# Substitutions in an antibody Fv against a nucleoside phosphorylase

The target is pyrimidine/purine nucleoside phosphorylase from Vibrio cholerae serotype O1.

Target sequence: MIKENVYFDGNVKSLGFSQQDGESTVGVMAPGQYTFGTGAPERMTVVKGALTIKRVTDADWVTFTAGEAFEVAGNSSFDLQVEVATAYLCEFLPA

Starting Fv, numbered sequentially along each chain: VH: QVQLVQSGAEVKKPGASVKVSCKASGYTFTRYTIHWVRQAPGQGLEWMGYIDLRKMYIKYNEKFKGKATMTSDTSASTAYMELSSLRSDDTAVYYCAREPLYSYGMDYWGQGTTVTVSS VL: DIVMTQSPSTLSASVGDRVTITCKASQSVDDYFAWYQQKPGKAPKLLISDATTLQSGVPSRFSGSGSGTEFTLTISSLQPDDFATYFCQQQSGGTVTFGQGTKLEIK

Folding the sequences together gives this model.
């Protein structure tokens, strides 16, 4: 069974899965503004669309498009501005 | 060896607050969701909300918005639930329970914390 | 909100009986569904995840079936350890609702 994770009243949804090397999700964000925190460090890869993000340590907003990735430190947060429905991969990294 | 160990029983007067802790061990705390569920004496289970520790996202049951505050301390592998403005009908056992990323069901539960609200 | 209705509310049975507990959802919850057992003074214990998946350490006499709006927990041959209260639970759309419980008593 693949578990669906639902955030922000259904505007962000992801499918979680495990492999030998860790846990990941594949998800979609509808257009909107969101804030996520982190427990473990994360690597986010844009699959289709764009994510404009600002991490706690960022001076300015940065946009990532399909094929690009960014990391967020554990025990932190990042803000997102999403202008078009965007698909992503999230990998939960070792601390 | 997965364990969720909750703080001890509390007796409170109406209008007070209580903060229940839930310390996790035997697994990676930040890879799971922690639910809070209460059970009034002789009654069924009532879901209060969860904190998704992977994304630090909190979802409350609408009934408990403004009443309950869920937080966590990842360095201590501990989840917290604070109830404010306690009433006698908040008398219940309060459970924390974890849920994995990949299946539906709360697979490990804390032992419960009895909160008694009496004048 | 999705209402989960269990039937029966109380069930009297003897050791060796086959028992069936049903849970009906007010709307489809797909397989986003679980069964729990609770004994007096104890926390609930997960029996069945994802509507049909038996949890490790749960005896094979327990089984779950159904999807969508109607779900069934079956105990094929009741044992003394099975007298408890049983709860169903759904998690469709990111919120959780429990059924009201079914108390399984010694006849």
């Amino acid at each position: 069974m693949i578990k669906e994770n639902v955030y922000f009243d259904g505007n962000v949804k992801s499918l979680g899965f495990s492999q030998q090397d860790g846990e990941s999700t594949v998800g979609v964000m509808a257009p909107g503004q969101y804030t996520f925190g982190t427990g473990a460090p994360e690597r986010m890869t844009v699959v289709k669309g764009a994510l404009t993000i600002k991490r706690v340590t960022d001076a300015d907003w940065v946009t990532f498009t399909a094929g690009e990735a960014f990391e967020v430190a554990g025990n932190s947060s990042f803000d997102l501005q999403v202008e078009v429905a965007t698909a992503y991969l999230c990998e939960f990294l070792p601390a | 060896q997965v364990q969720l160990v909750q703080s001890g029983a509390e007796v409170k007067k109406p209008g007070a607050s209580v903060k229940v802790s839930c310390k996790a061990s035997g697994y990676t705390f930040t890879r799971y969701t922690i639910h809070w569920v209460r059970q009034a004496p002789g009654q069924g289970l009532e879901w209060m909300g969860y904190i998704d520790l992977r994304k630090m996202y909190i979802k409350y049951n609408e009934k408990f918005k403004g009443k309950a505050t869920m937080t966590s301390d990842t360095s201590a592998s501990t989840a917290y639930m604070e109830l404010s403005s306690l009433r006698s009908d908040d008398t219940a056992v309060y459970y924390c329970a974890r849920e994995p990323l990949y299946s539906y069901g709360m697979d490990y539960w804390g032992q419960g914390t009895t909160v008694t609200v009496s004048s | 909100d999705i209402v989960m209705t269990q039937s029966p509310s109380t069930l009297s049975a003897s050791v060796g009986d086959r028992v069936t507990i049903t849970c009906k959802a007010s709307q489809s919850v797909d397989d986003y569904f679980a069964w729990y057992q609770q004994k007096p003074g104890k926390a609930p214990k997960l029996l069945i995840s994802d509507a049909t998946t038996l949890q490790s350490g749960v005896p094979s006499r327990f089984s779950g079936s159904g999807s969508g709006t109607e779900f069934t927990l079956t105990i094929s041959s009741l044992q003394p350890d099975d007298f408890a209260t049983y709860f169903c639970q759904q998690q469709s759309g990111g919120t959780v609702t429990f059924g009201q419980g079914t108390k399984l008593e010694i006849k």

All structures and binding changes here are computed predictions, not laboratory measurements.

## Round 1: heavy-chain Arg31Ser+Glu99Asp, light-chain Phe33Leu+Gly93Asp

These substitutions appear to have no effect on predicted binding, so the starting Fv remains the working design. Heavy-chain Ser31 loses arginine's contacts with target Phe92 and Leu93, while heavy-chain Asp99 preserves the salt bridge to target Lys3. Light-chain Asp93 brings a like charge near target Glu4. A new backbone hydrogen bond from heavy-chain Ser103 to target Lys3 may compensate.

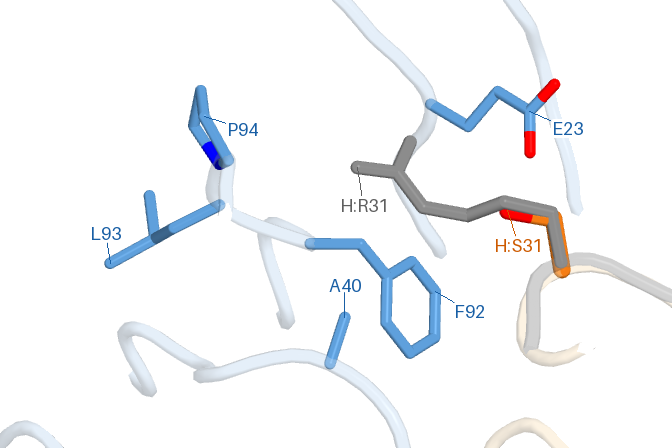
Heavy-chain Arg31Ser (old side chain gray, new orange) near target Glu23, Phe92 and Leu93 (blue). Each close-up shows one of several predicted models, with close polar atoms joined by dashes; some don't hold up in repeat predictions, and the text doesn't count them.

## Round 2: heavy-chain Tyr104Asn

When Tyr104Asn is introduced, predicted binding improves, and the working design adopts it. In CDR-H3, tyrosine hydrogen-bonds to the backbone of target Glu4; the smaller asparagine bonds to that of Ile2. Heavy-chain Tyr102 also gains contacts with target Ile2 and Phe17, suggesting that the loop settles better against the target's N-terminus.

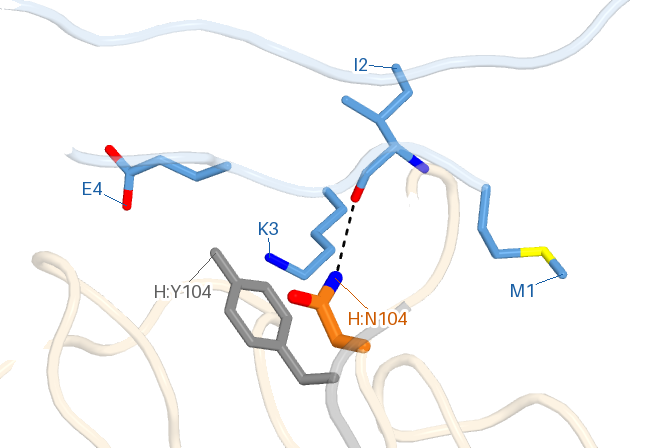
Heavy-chain Tyr104Asn beside target Met1 through Glu4.

## Round 3: heavy-chain Pro100Gly+Asn104Tyr, light-chain Tyr32Asp+Gly93Ser

Per the model, this set probably leaves recognition intact, and it is not kept. Heavy-chain Gly100 gains a backbone hydrogen bond to target Lys3, and heavy-chain Tyr104 recovers its earlier contacts. Light-chain Asp32, however, replaces packing against target Glu4 with a like charge, so gains and losses may cancel.

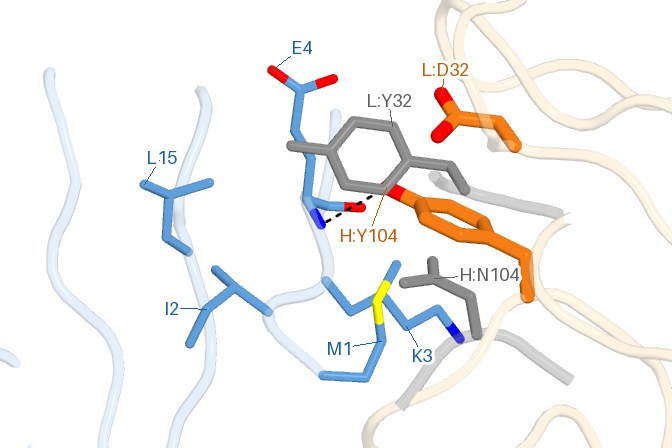
Heavy-chain Asn104Tyr and light-chain Tyr32Asp near target Met1 through Glu4.

## Round 4: heavy-chain Met56Leu

Consider Met56Leu in CDR-H2. Predicted affinity is slightly raised, and leucine is carried forward. Methionine rests on target Gly37, whereas the branched leucine spans Gly37, Thr38 and Gly39, perhaps fitting this glycine-rich stretch a little more closely.

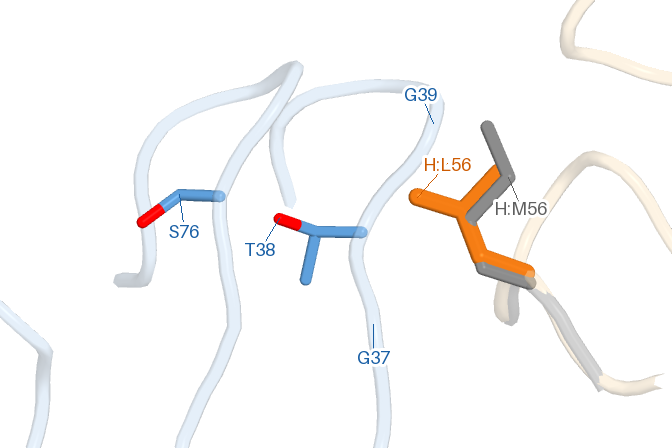
Heavy-chain Met56Leu beside target Gly37, Thr38 and Gly39.

## Round 5: heavy-chain Asn104Tyr

The binder bearing Asn104Tyr is predicted to underperform the working design, so asparagine stays. Tyrosine trades the hydrogen bond to target Ile2 for one to Glu4, and heavy-chain Tyr102 leaves target Phe17. This mirrors round 2 and suggests that, in this loop, the ring hinders its neighbors.

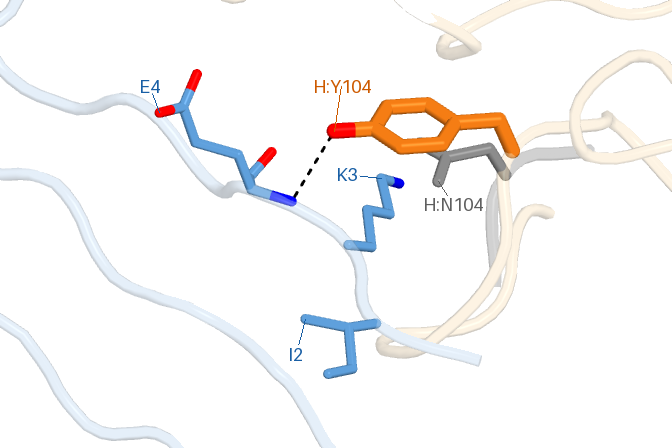
Heavy-chain Asn104Tyr with target Ile2, Lys3 and Glu4.

## Round 6: heavy-chain Glu99Asp+Pro100Met+Asn104Tyr, light-chain Ser92Ala

With these substitutions, the modelled interaction is reinforced, and all four enter the working design. Target Lys3 keeps its salt bridge, now to the shorter heavy-chain Asp99, and gains hydrogen bonds to the backbones of heavy-chain Met100 and Ser103. Heavy-chain Tyr104 lies against target Met1 and Lys3; light-chain Ala92 makes no lasting contact.

Tyrosine was unfavorable alone, so its surroundings seem to matter. Removing proline may let the loop close around the lysine, but no single substitution can be credited.

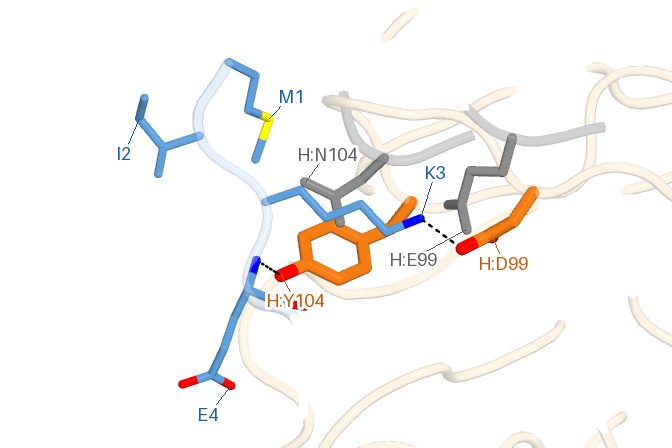
Heavy-chain Glu99Asp+Asn104Tyr beside target Met1 through Glu4.

## Round 7: heavy-chain Arg54Lys+Tyr57Trp+Tyr104Asn, light-chain Asp50Val

This combination appears to impair predicted binding severely and is discarded. The original residues hydrogen-bond to target Glu4, Asn5, Phe8 and Gly39 and cover Met1. The variant cannot be placed reliably, leaving the cause unresolved.

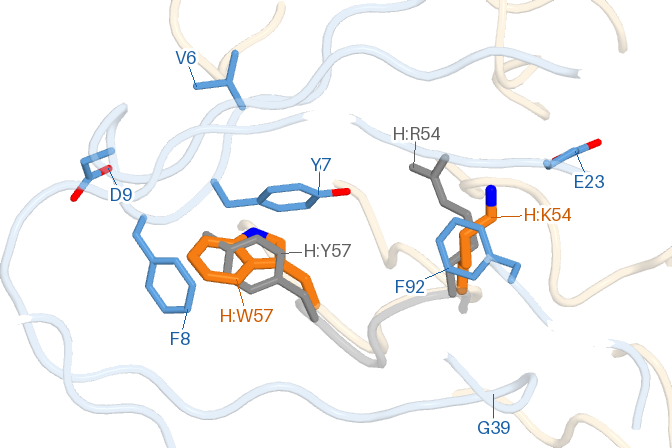
Heavy-chain Arg54Lys+Tyr57Trp with target Tyr7, Phe8, Gly39 and Phe92.

## Round 8: heavy-chain Lys55Gln

When Lys55Gln is introduced into CDR-H2, predicted binding holds steady, and lysine stays. Glutamine preserves the packing against target Tyr7 and Phe36 and the backbone pairing with Gly37. A hydrogen bond replaces the salt bridge to target Glu42, suggesting that the charge is dispensable.

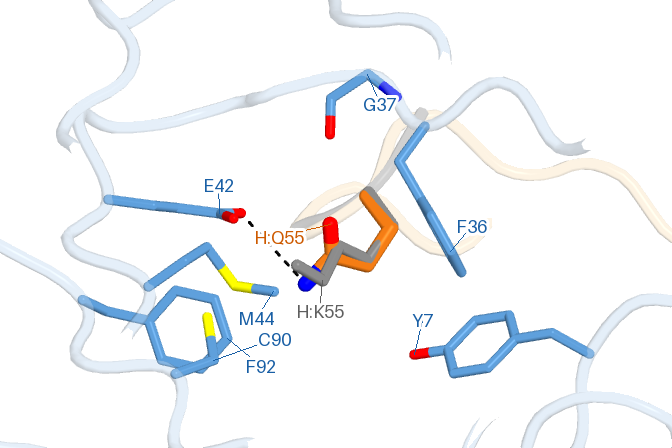
Heavy-chain Lys55Gln among target Tyr7, Phe36 and Glu42.

## Round 9: heavy-chain Thr30Tyr

Per the model, Thr30Tyr probably leaves recognition unchanged, and it is not adopted. The ring extends this CDR-H1 contact from target Gly39 to Ala40, but heavy-chain Arg54 loses its hydrogen bond to target Asn5, possibly offsetting the gain.

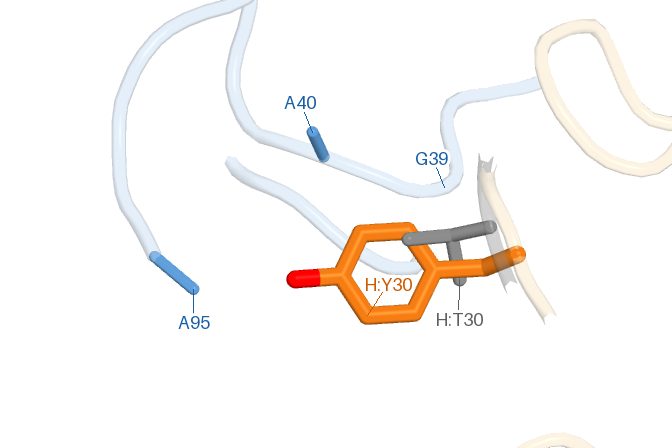
Heavy-chain Thr30Tyr near target Gly39 and Ala40.

## Round 10: heavy-chain Leu56Gln+Tyr57Glu+Met100Tyr+Tyr104Lys

Consider these four together. Predicted affinity is greatly lowered, and the working design stands. The Fv docks differently: heavy-chain Glu57 lacks tyrosine's packing against target Tyr7, and heavy-chain positions 100 and 104 disengage from the target's N-terminus. Exchanging two interface rings for charges is a plausible cause.

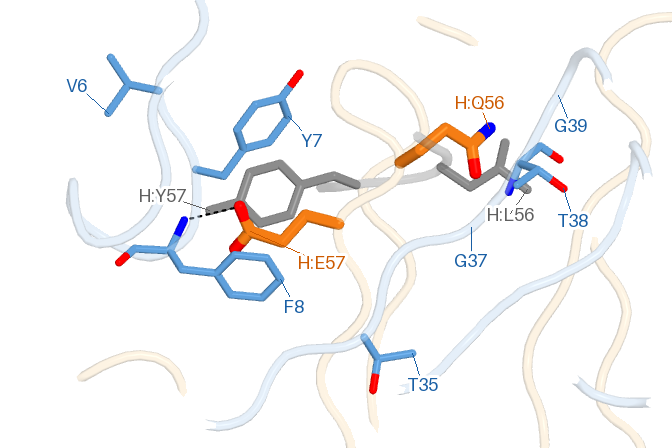
Heavy-chain Leu56Gln+Tyr57Glu with target Tyr7, Phe8, Gly37 and Thr38.

## Round 11: heavy-chain Leu56Tyr

The binder bearing Leu56Tyr is predicted to underperform the working design, so leucine stays. Tyrosine gives up target Gly39 and hydrogen-bonds to Asn75. Despite that bond, a rigid ring may fit this backbone surface less well than an aliphatic chain.

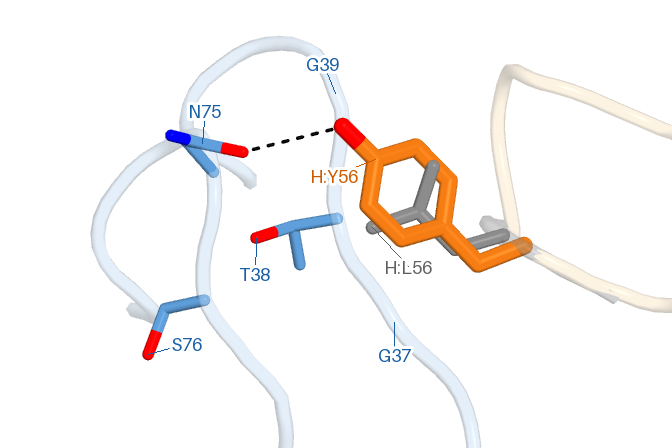
Heavy-chain Leu56Tyr near target Gly37 through Gly39 and Asn75.

## Round 12: heavy-chain Leu56Trp

Due to Leu56Trp, the modelled interaction is undermined, and leucine again stays. The indole touches target Gly37 and Asn75 but leaves Thr38 and Gly39, supporting the inference that aromatic bulk is unwelcome here.

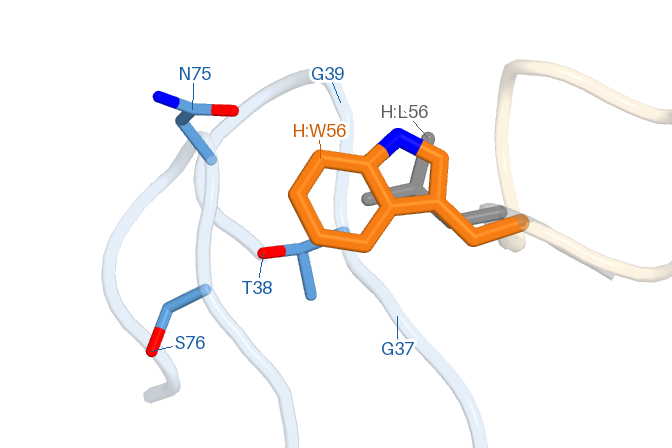
Heavy-chain Leu56Trp near target Gly37 through Gly39 and Asn75.

## Round 13: heavy-chain Leu101Gln+Tyr104Trp, light-chain Asp31Gly+Gly93Asp

These substitutions appear to impair predicted binding and are dropped. Heavy-chain Gln101 gains a hydrogen bond to target Glu23. Heavy-chain Trp104 still covers target Met1 and Lys3 but loses tyrosine's bond to the Glu4 backbone, which may contribute. Both light-chain positions are peripheral.

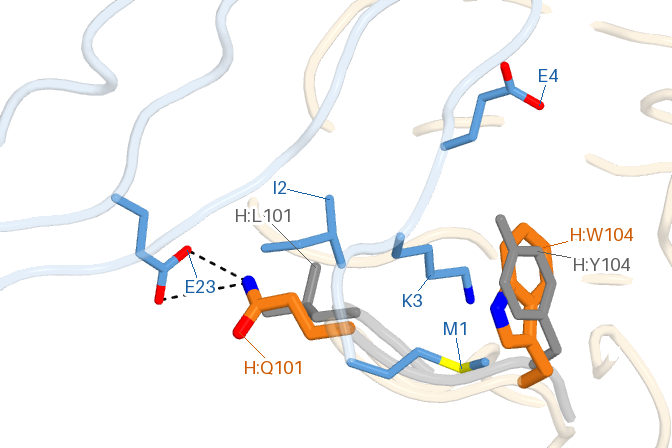
Heavy-chain Leu101Gln+Tyr104Trp with target Met1 through Glu4 and Glu23.

## Round 14: heavy-chain Arg31Asn+Arg54Tyr+Tyr57Asp+Ser103Gln

When this set is introduced, predicted binding declines sharply, and it is rejected. It removes both arginines lying against target Phe92, one also salt-bridged to Glu23, and the ring covering target Tyr7 and Phe8. No dependable complex emerges to show which loss matters.

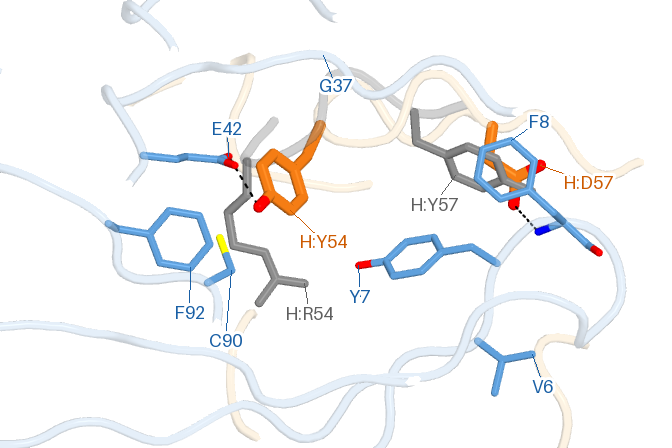
Heavy-chain Arg54Tyr+Tyr57Asp with target Tyr7, Phe8 and Phe92.

## Round 15: heavy-chain Leu56Met

Per the model, Leu56Met probably leaves recognition intact, and leucine is retained. Methionine contacts target Gly37 and Thr38 but misses Gly39. Leucine's advantage thus looks marginal, and losing target Gly39 cannot alone explain the aromatic results.

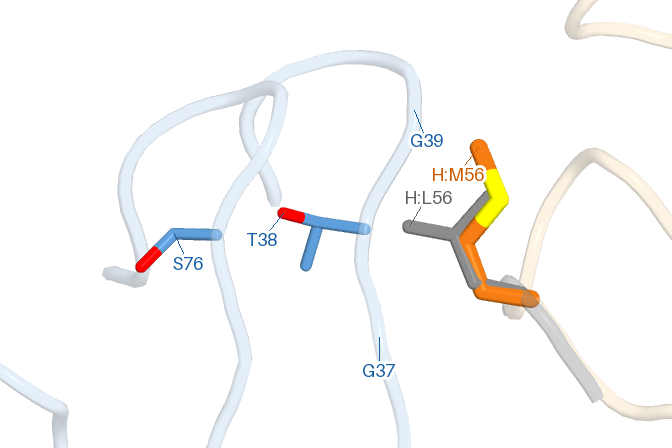
Heavy-chain Leu56Met beside target Gly37, Thr38 and Gly39.

## Round 16: heavy-chain Lys55Gln+Ile58Thr+Ser103His, light-chain Gly93Ser

Consider this combination. Predicted affinity is lowered, and it is set aside. Heavy-chain Gln55 behaves as it did when tolerated alone, and heavy-chain His103 keeps the backbone bond to target Lys3 while reaching Met1. The other two make no stable contact, so the contacts do not explain the decline.

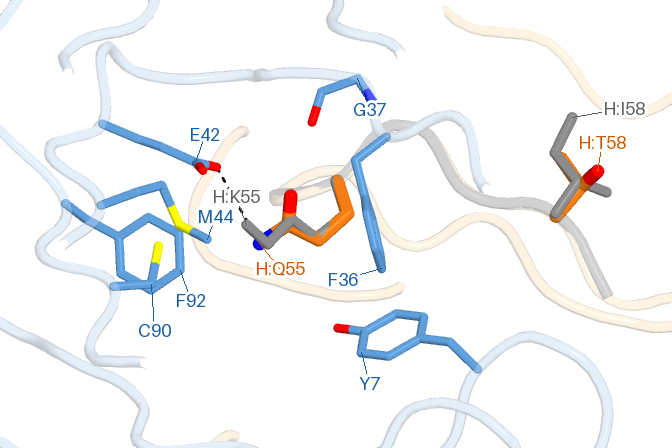
Heavy-chain Lys55Gln+Ile58Thr with target Tyr7, Phe36 and Glu42.

## Round 17: heavy-chain Lys55His

The binder bearing Lys55His is predicted to perform like the working design, which stands. Histidine loses target Glu42 and gains Phe92. Like lysine and glutamine, it contacts target Tyr7 and Phe36 and pairs with the Gly37 backbone, probably this position's main job.

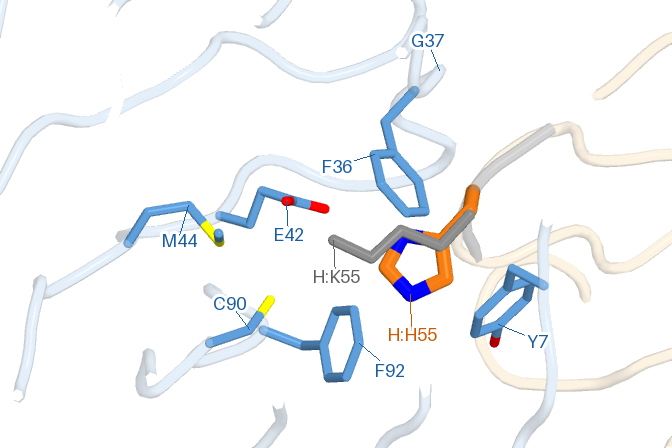
Heavy-chain Lys55His among target Tyr7, Phe36, Glu42 and Phe92.

## Round 18: heavy-chain Arg31Thr+Asp52Ser+Leu101Ser, light-chain Gln91His

Due to these substitutions, the modelled interaction is badly undermined, and none is kept. In the working design, heavy-chain Arg31 pairs with target Glu23 and heavy-chain Asp52 hydrogen-bonds to target Tyr7. Shorter, neutral replacements might lose both links, but the variant's placement is too uncertain to tell.

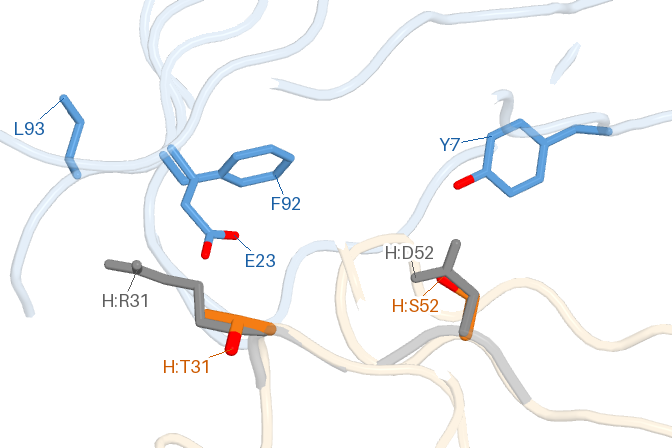
Heavy-chain Arg31Thr+Asp52Ser with target Tyr7, Glu23 and Phe92.

## Round 19: heavy-chain Leu56Met+Asp99Glu+Met100Ser, light-chain Phe33Leu

This set appears to impair predicted binding and is not adopted. Heavy-chain Glu99 and Ser100 still hold target Lys3, and heavy-chain Met56 was tolerated alone. Heavy-chain Tyr102, however, lifts away from target Gly16, Phe17 and Ser18, suggesting an indirect effect on CDR-H3 shape.

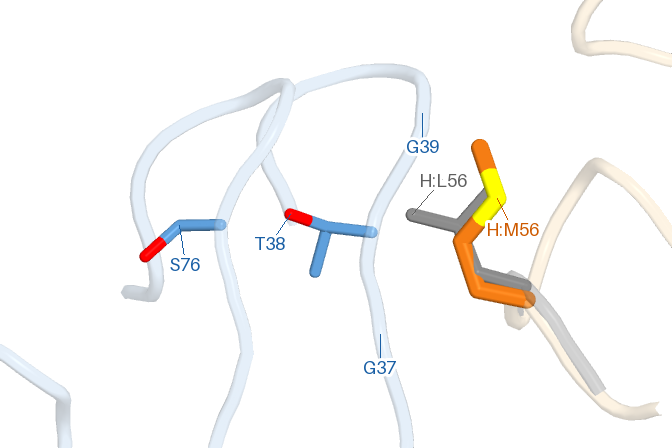
Heavy-chain Leu56Met near target Gly37 through Gly39 and Ser76.

## Heavy-chain Met56Leu+Glu99Asp+Pro100Met, light-chain Ser92Ala

The working design from round 6, with these net substitutions, is the best overall and is predicted to bind far better than the starting Fv.

Final sequence: VH: QVQLVQSGAEVKKPGASVKVSCKASGYTFTRYTIHWVRQAPGQGLEWMGYIDLRKLYIKYNEKFKGKATMTSDTSASTAYMELSSLRSDDTAVYYCARDMLYSYGMDYWGQGTTVTVSS VL: DIVMTQSPSTLSASVGDRVTITCKASQSVDDYFAWYQQKPGKAPKLLISDATTLQSGVPSRFSGSGSGTEFTLTISSLQPDDFATYFCQQQAGGTVTFGQGTKLEIK

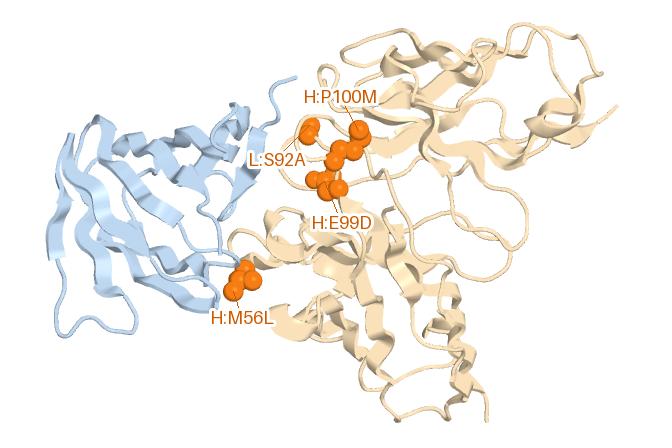
The final complex, with the target pale blue, the binder pale orange and the substituted side chains as orange spheres.

## What this target wants from a binder

The predictions favor a CDR-H3 that surrounds target Lys3, using an acid at heavy-chain position 99 and the backbones of positions 100 and 103. Heavy-chain Tyr102 covers target Gly16 through Ser18. At heavy-chain position 104, asparagine is favored in the original loop, while tyrosine serves alongside Asp99 and Met100.

In CDR-H2, the favored design holds target Val6 through Asp9 with heavy-chain Tyr50, Asp52, Tyr57 and Lys59. Heavy-chain Arg54 joins Arg31 of CDR-H1 against target Phe92. Heavy-chain position 55 accepts lysine, glutamine or histidine, while position 56 prefers leucine or methionine.

The predictions disfavor large aromatics at heavy-chain position 56. The steepest predicted losses come from combinations replacing heavy-chain Tyr57, or Arg31 together with Asp52, so these residues are best preserved, although none was varied alone.